Designing a minibinder against the small subunit of Natrinema molybdopterin converting factor

The binder covered a patch of strands and loops on its target, the small subunit of molybdopterin converting factor from Natrinema. Tyrosine, proline and valine side chains made part of this surface nonpolar, with charged and polar residues around them. All structures and binding effects described here were computed, not measured.

Target sequence: METEVTVYGPLRSATGDKTVVLEWAGGIVADALAALVDAYPRAASHLYDGDAVRASVRVSLAGDRAGLEEPVPEGAALAVVPAVQGGSRH

Starting binder sequence: SLTFRTVEHEGETIPVLSAGSNRATFNLRDKDKVYEVEIRRLSDGRLRIIVRRGSREKSFLVSERAFASMLNEEDTDEDAYNFLRILIVGHYEQ

Backbone model:
Amino acid sequence: METEVTVYGPLRSATGDKTVVLEWAGGIVADALAALVDAYPRAASHLYDGDAVRASVRVSLAGDRAGLEEPVPEGAALAVVPAVQGGSRH
Amino acid sequence: SLTFRTVEHEGETIPVLSAGSNRATFNLRDKDKVYEVEIRRLSDGRLRIIVRRGSREKSFLVSERAFASMLNEEDTDEDAYNFLRILIVGHYEQ
């Protein structure tokens, strides 16, 4: 299954482009994020705290807000905003 | 960076923070809902983003540097608008 994924901010350093095509088995949004990290391991720190998706990560699916448990239909575009909180800084 | 950019969407100009400005206000549309948004630049290098709809208001803080890093010159106005919608409406509805 192929899913177009648009990423923002530091995720682009991991993917090398603002939009990538994810080849994966399909599933829910959480599965797509895991597949994204499998393809682009440097995305992990921006999306996960340990095994959990960071609370401030935001996802849209086909232009709508999406939770991690929402199914990803074939042909639906995914957009991922990584954590933007003002936590640890220089 | 996004903090020095206006965003055009569906005939509307969204004035995100500009150089020399500490405050921006604009409306943000998500489907049939319209959110009133205010972004305030704080003296400590953070932004306070305030989003209102009806009687409900939410606010959250982001570092200005992190916010500005989310987009670059490759992003269209549609990309920028989608970023604002995903971030801001996501926090409001959470």
């Amino acid at each position: 299954m192929e899913t177009e994924v648009t990423v923002y901010g530091p995720l682009r350093s991991a993917t090398g482009d603002k939009t990538v095509v994810l080849e994966w088995a399909g599933g829910i949004v959480a599965d797509a994020l895991a597949a994204l990290v499998d393809a682009y391991p440097r995305a992990a720190s921006h999306l996960y705290d340990g095994d959990a998706v960071r609370a401030s990560v935001r996802v849209s699916l086909a232009g709508d807000r999406a939770g991690l448990e929402e199914p990803v239909p074939e042909g639906a575009a995914l957009a991922v905003v990584p954590a933007v909180q003002g936590g640890s800084r220089h | 960076s996004l903090t020095f950019r206006t965003v055009e969407h569906e005939g509307e100009t969204i004035p995100v923070l500009s150089a020399g400005s500490n405050r921006a206000t604009f409306n943000l549309r998500d489907k049939d809902k319209v959110y009133e948004v205010e972004i305030r630049r704080l003296s400590d290098g953070r932004l306070r983003i305030i989003v209102r709809r009806g009687s409900r208001e939410k606010s959250f803080l982001v570092s200005e540097r992190a916010f500005a890093s989310m987009l670059n010159e490759e992003d269209t106005d549609e990309d920028a608008y989608n970023f604002l919608r995903i971030l801001i409406v996501g926090h409001y509805e959470q």

In the starting model, binder Met70 in helix 1 and Phe83 in helix 2 together covered target Tyr8, Pro10, Val81, Pro82 and Val84. Acidic residues in and just after the connecting loop faced target Arg12 and Lys18, while the rest of helix 2 ran past target Arg58, Ser60 and Arg65. Every mutation below was in the binder, and each variant was built on and compared with the running best, initially the starting design.

1. The first variant combined Ser1→Glu, Asp30→Ser, Met70→Tyr and His91→Gln. Ser1 and Asp30 had no lasting contacts, His91 leaned on target Arg58, and Met70 supplemented its nonpolar contacts with a backbone hydrogen bond to target Gly9. The set was expected to hurt and was dropped. The binder could not be placed reliably on the target, so no contacts were available to explain the loss.

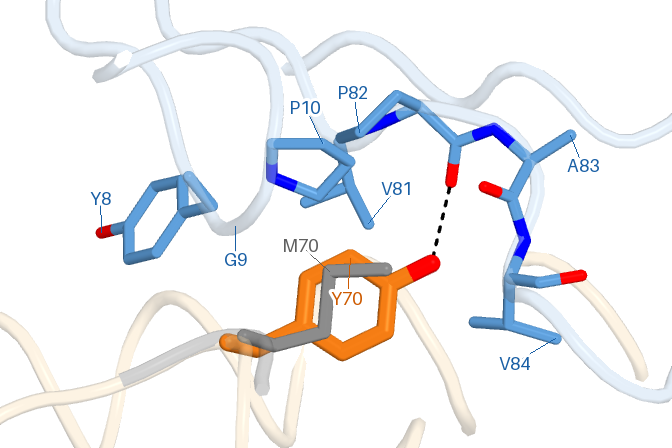
Binder Met70→Tyr, with the old side chain gray, the new one orange, and target residues including Tyr8, Pro10, Pro82 and Val84 blue. These views use one predicted model apiece and draw its polar contacts as dashes; a bond that most other predictions lack is treated as absent in the text.

2. His91→Thr, made alone, replaced the helix 2 ring that lay against target Arg58. It was predicted to boost binding, and this variant became the running best. Thr91 hydrogen-bonded to target Arg58 and Gln85. On binder strand 6, Phe60 and Val62 now met target Gln85, and Leu61 made a backbone hydrogen bond with target Gly86. A compact hydroxyl side chain probably suited these polar partners while leaving room for the target loop to approach.

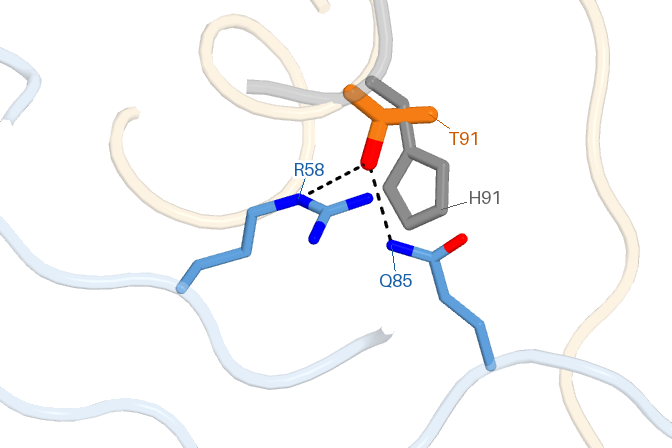
Binder His91→Thr with target Arg58 and Gln85.

3. Phe67→Pro, Glu74→Asp and Phe83→Tyr came next. Phe67 had no regular partner, Glu74 grazed target Lys18, and Phe83 rested on target Tyr8 and Val81. The variant was expected to be a weaker binder and was set aside. Tyr83 kept those neighbors, and Asp74 bonded to target Arg12 and Lys18, but the binder shifted and lost the recently gained strand 6 contacts. Proline may have distorted helix 1, although its effect was not isolated.

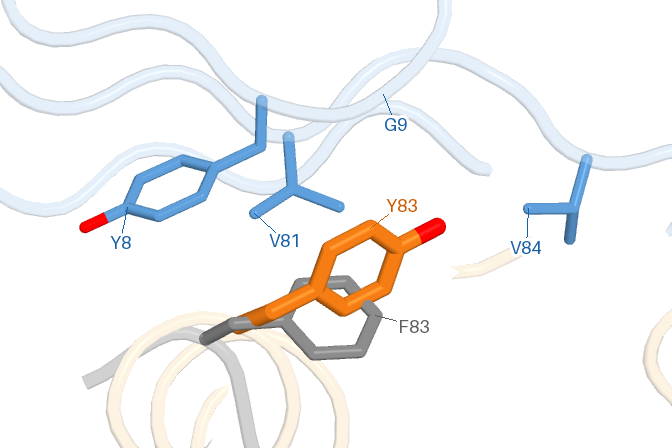
Binder Phe83→Tyr with target Tyr8, Gly9, Val81 and Val84.

4. This variant carried Val62→Ile, Leu71→Phe, Glu74→Ala and Glu93→Met. Val62 had touched target Val84 and Gln85, while the others lay by target Tyr8, Lys18 and Arg65, respectively. Together they were predicted to diminish binding, and none was kept. Ile62 retained only target Val84, Phe71 came away from the target, and binder Thr91 lost its bond to target Gln85. The bulkier residues may have fitted poorly, despite new contacts along helix 2.

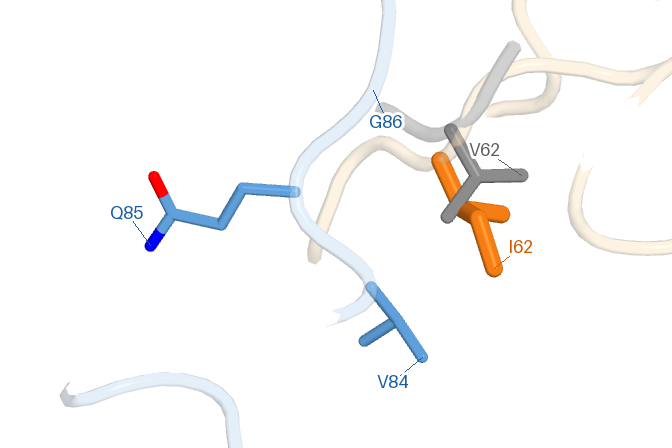
Binder Val62→Ile with target Val84, Gln85 and Gly86.

5. Phe60→Leu, Phe67→Trp, Asp75→Glu and Thr91→Tyr were made together. Phe60 had met target Gln85, Asp75 had paired with target Arg12, and Thr91 had bonded to target Arg58 and Gln85; Phe67 had no stable contact. The combination was expected to hurt badly and was discarded. Glu75 preserved the salt bridge, but Leu60 disengaged and Tyr91 only brushed target Arg58. Undoing the network around Thr91 and strand 6 was a plausible cause.

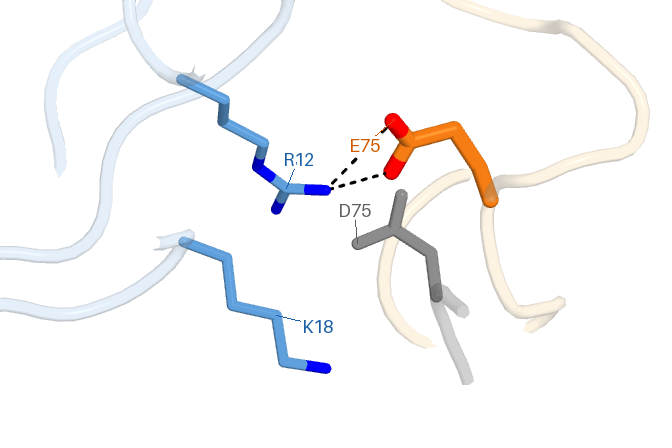
Binder Asp75→Glu with target Arg12 and Lys18.

6. The next mutations were Leu2→Ala, Ser63→Asp, Asp75→Glu and Phe83→Leu. Leu2 had no lasting partner, Ser63 skimmed target Val84, Asp75 paired with target Arg12, and Phe83 covered target Tyr8 and Val81. This variant was expected to be a stronger binder, and all four were carried forward. Asp63 made a backbone hydrogen bond with target Val84 and touched target Gly87, while Leu83 kept the old ring's partners. Glu75 lay loosely by target Lys18 as binder Glu74 took over target Arg12 and met target Tyr8. Binder Met70 also reached target Val81. Better seating on the nonpolar patch may have helped, but no single mutation could be credited.

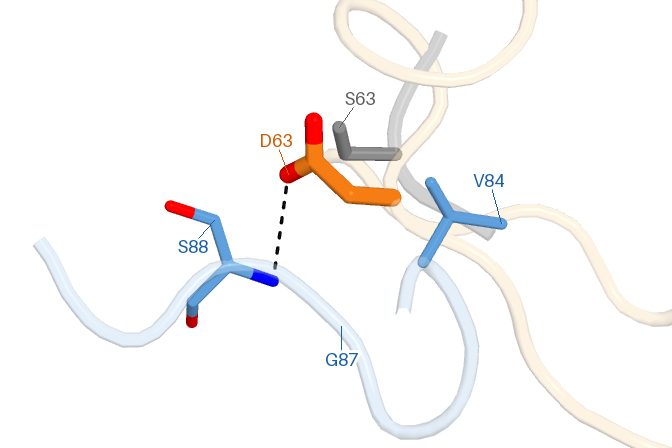
Binder Ser63→Asp with target Val84, Gly87 and Ser88.

7. Glu74→Phe, Ile86→Val and Glu93→Leu followed. Glu74 had engaged target Tyr8 and Arg12, Ile86 had nestled among target Tyr8, Arg58, Ser60 and Val81, and Glu93 had just reached target Arg65. The set was predicted to diminish binding sharply and was dropped. No dependable bound arrangement emerged, so the removal of a salt-bridging charge and the trimming of a central side chain were only possible explanations.

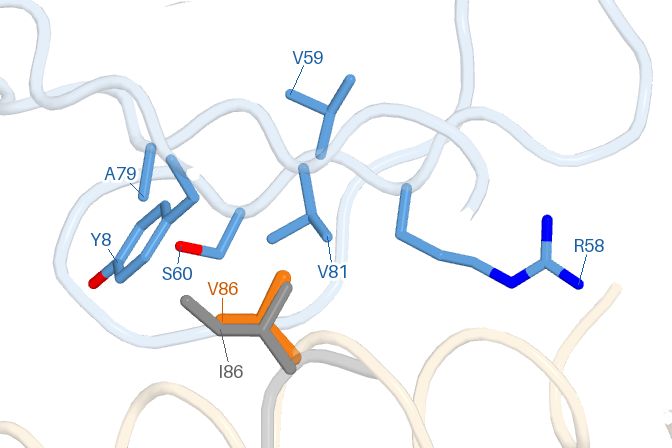
Binder Ile86→Val with target residues including Tyr8, Arg58, Ser60 and Val81.

8. This variant joined Glu73→Gln, Glu74→Trp, Leu83→Phe and Leu87→Phe. Both glutamates had formed salt bridges with target Arg12, Leu83 had touched target Tyr8 and Val81, and Leu87 had touched target Val84. A much weaker binder was expected, and the running best stood. Its placement was too uncertain to read contacts from, though losing acidic partners while adding aromatic bulk could have spoiled both the charge match and the fit.

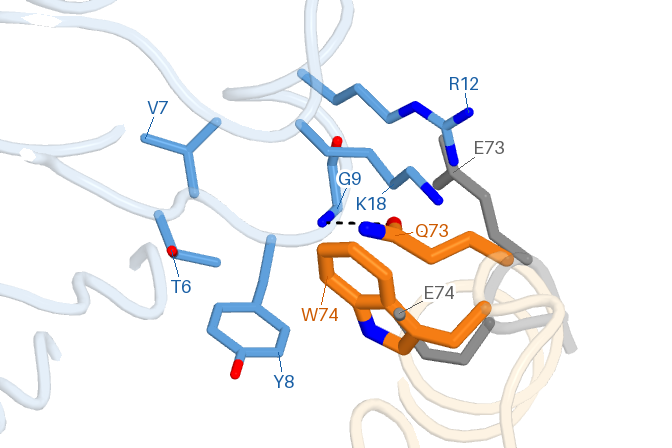
Binder Glu74→Trp and Glu73→Gln with target residues including Tyr8, Arg12 and Lys18.

9. Glu93→Asp alone shortened a side chain near the end of helix 2 that had lightly touched target Arg65. It was expected to hurt and was not retained. Asp93 actually made firmer contact with that arginine, so the contacts did not explain the result. Aspartate's lower preference for helices may have contributed.

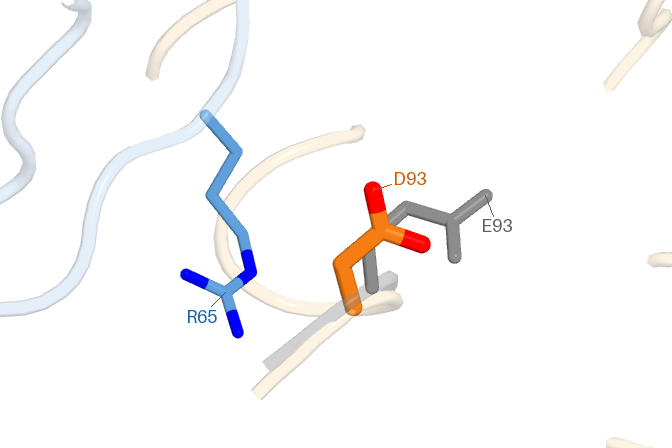
Binder Glu93→Asp with target Arg65.

10. Phe60→Lys changed only the strand 6 ring that rested against target Gln85. The mutation was predicted to diminish binding greatly, and Phe60 stayed. Lys60 hydrogen-bonded to the backbone of target Ser56 but brought a positive charge close to target Arg58, which lost its bond to binder Thr91. Repulsion and the loss of the ring's contact probably outweighed the new bond.

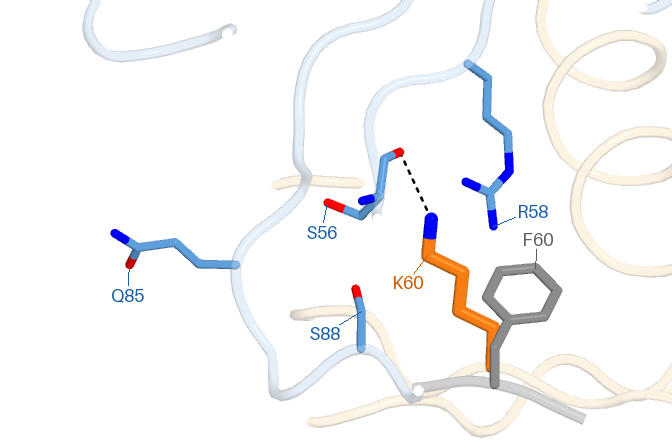
Binder Phe60→Lys with target Ser56, Arg58, Gln85 and Ser88.

11. Asp79→Phe, Ile86→Gln and Thr91→Gly all fell in helix 2. Asp79 had grazed target Tyr8, Ile86 had spanned target Tyr8, Arg58, Ser60 and Val81, and Thr91 had bonded to target Arg58. They were expected to hurt severely and were discarded. Phe79 found target Lys18, but Gln86 kept only target Val81, and glycine had no hydroxyl to offer. A poorer hold around target Arg58 seemed a likely cost.

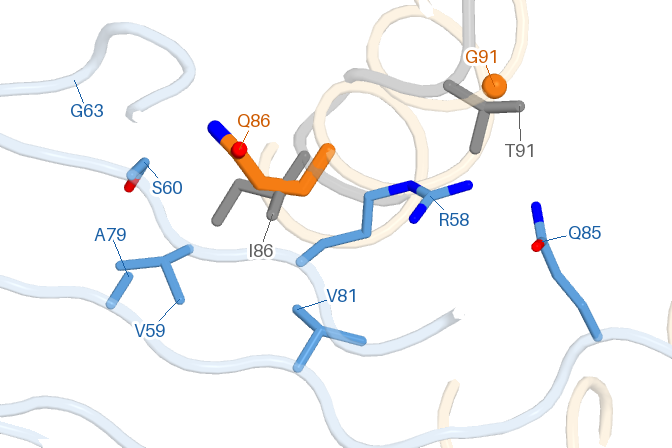
Binder Ile86→Gln and Thr91→Gly with target residues including Arg58, Ser60, Val81 and Gln85.

12. Thr91→Gln by itself exchanged the hydrogen-bond partner of target Arg58 for a longer polar residue. The variant was expected to be a far weaker binder, so threonine remained. Gln91 still bonded to that arginine, and binder Asp79 gained a salt bridge with target Lys18, leaving the loss unexplained by contacts. Threonine's compact shape may have mattered beyond its ability to hydrogen-bond.

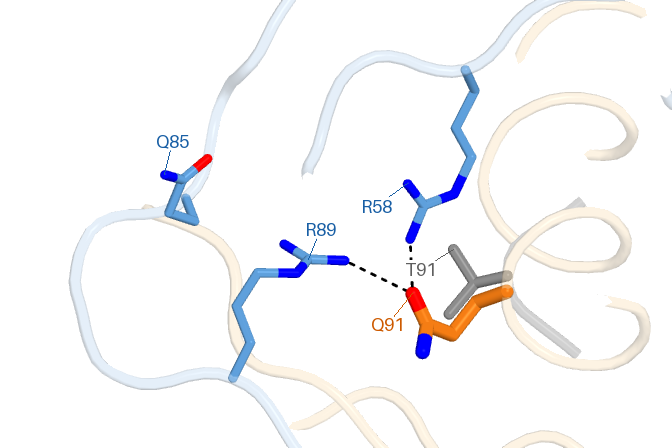
Binder Thr91→Gln with target Arg58, Gln85 and Arg89.

13. Val62→Ile was combined with Glu73→Gln, Glu75→Gln and Glu93→Gln. Val62 had contacted target Val84 and Gln85, Glu73 had paired with target Arg12, and Glu75 and Glu93 had brushed target Lys18 and Arg65, respectively. Predicted to diminish binding, the set was left behind. Gln73 lost the salt bridge, Gln75 disengaged, Ile62 again missed target Gln85, and binder Asp63 lost its backbone bond to target Val84. Either reduced negative charge or a disturbed strand 6 could have been responsible.

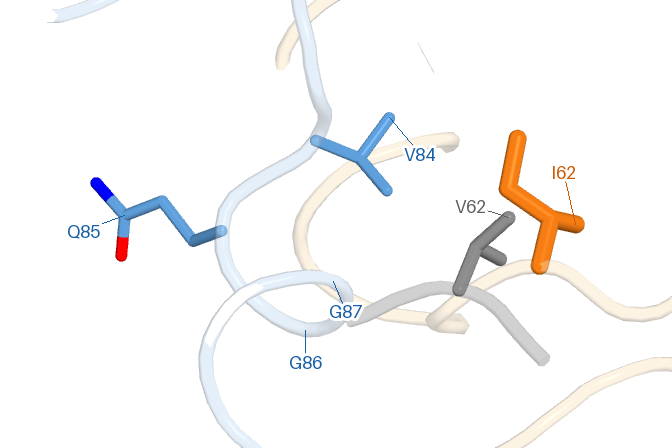
Binder Val62→Ile with target Val84, Gln85, Gly86 and Gly87.

14. Glu75→Pro alone altered a loop residue in glancing contact with target Lys18. It was expected to hurt greatly and was not kept. Pro75 had no stable partner, and the binder moved, bringing its Asp30 near the like charge of target Asp64. Binder Lys31 lost its salt bridge to that aspartate, and contacts from binder Asp63 and Met70 also broke. Proline's restricted backbone probably reshaped the loop, with effects across the interface.

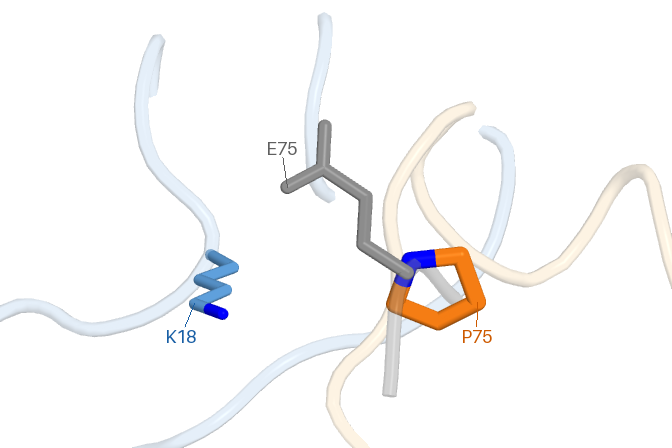
Binder Glu75→Pro with target Lys18.

15. Met70→Phe, Glu75→Asp and Leu87→Val were tried together. Met70 had lain across target Tyr8, Gly9, Val81, Pro82 and Val84, Glu75 near target Lys18, and Leu87 against target Val84. The variant was expected to be a much weaker binder and was dropped. Asp75 gained a salt bridge with target Lys18, but Phe70 traded target Tyr8 for Pro10, and Val87 only skimmed target Arg58 and Val81. A rigid ring and a shorter branch may have matched the nonpolar surface less well.

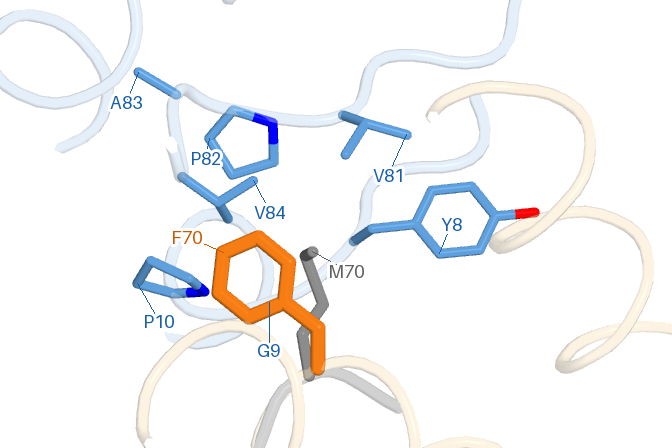
Binder Met70→Phe with target residues including Tyr8, Pro10, Val81, Pro82 and Val84.

16. Pro15→Asn, Thr76→Ser and Gln94→Ala changed two loop residues without lasting target contacts and the terminal residue, which had hydrogen-bonded to target Arg58. They were predicted to boost binding, and the variant became the running best. Ala94 just reached target Arg65, and binder Asp79 gained a backbone hydrogen bond to target Tyr8. However, binder Glu74 lost target Arg12 and binder Ile86 lost target Tyr8, so the contacts gave no clear reason for the gain.

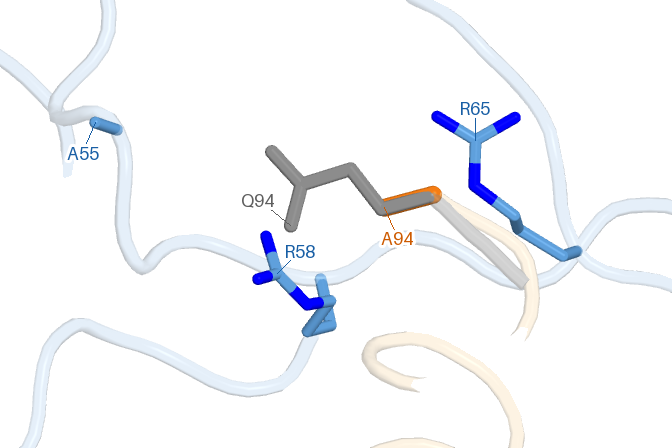
Binder Gln94→Ala with target Ala55, Arg58 and Arg65.

That last variant was the best overall and was expected to be a far stronger binder than the start, with a confidently modelled interface. It carried Leu2→Ala, Pro15→Asn, Ser63→Asp, Asp75→Glu, Thr76→Ser, Phe83→Leu, His91→Thr and Gln94→Ala.

Final binder sequence: SATFRTVEHEGETINVLSAGSNRATFNLRDKDKVYEVEIRRLSDGRLRIIVRRGSREKSFLVDERAFASMLNEEESDEDAYNLLRILIVGTYEA

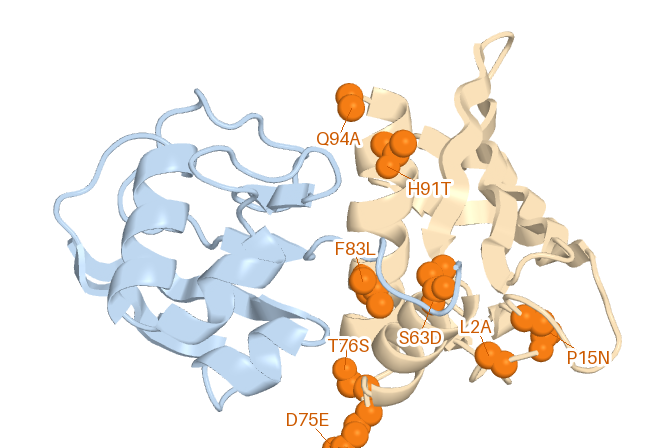
The whole final complex, with the target pale blue, the binder pale orange, and side chains that differ from the start as orange spheres.

Against this target, the predictions favored a nonpolar, nonaromatic center: binder Met70 across target Tyr8, Gly9, Val81, Pro82 and Val84, Leu83 on target Tyr8 and Val81, and Ile86 against target Arg58, Ser60 and Val81. Those preferences came from combined mutations and remained tentative. The clearest isolated preference was for compact, hydroxyl-bearing threonine at binder position 91, facing target Arg58, over histidine or glutamine.

Around that center, the favored design offered polar partners: binder Lys31 for target Asp64, Glu74 and Asp79 for target Tyr8 and Lys18, and Arg85 for the backbone of target Gly63. Single mutations argued against lysine at binder position 60, near target Arg58, proline at loop position 75, and aspartate at position 93. With less certainty, the predictions also disfavored aromatic rings at binder position 70, isoleucine at 62, smaller or polar residues at 86, and removal of the acidic side chains facing target Arg12 and Lys18.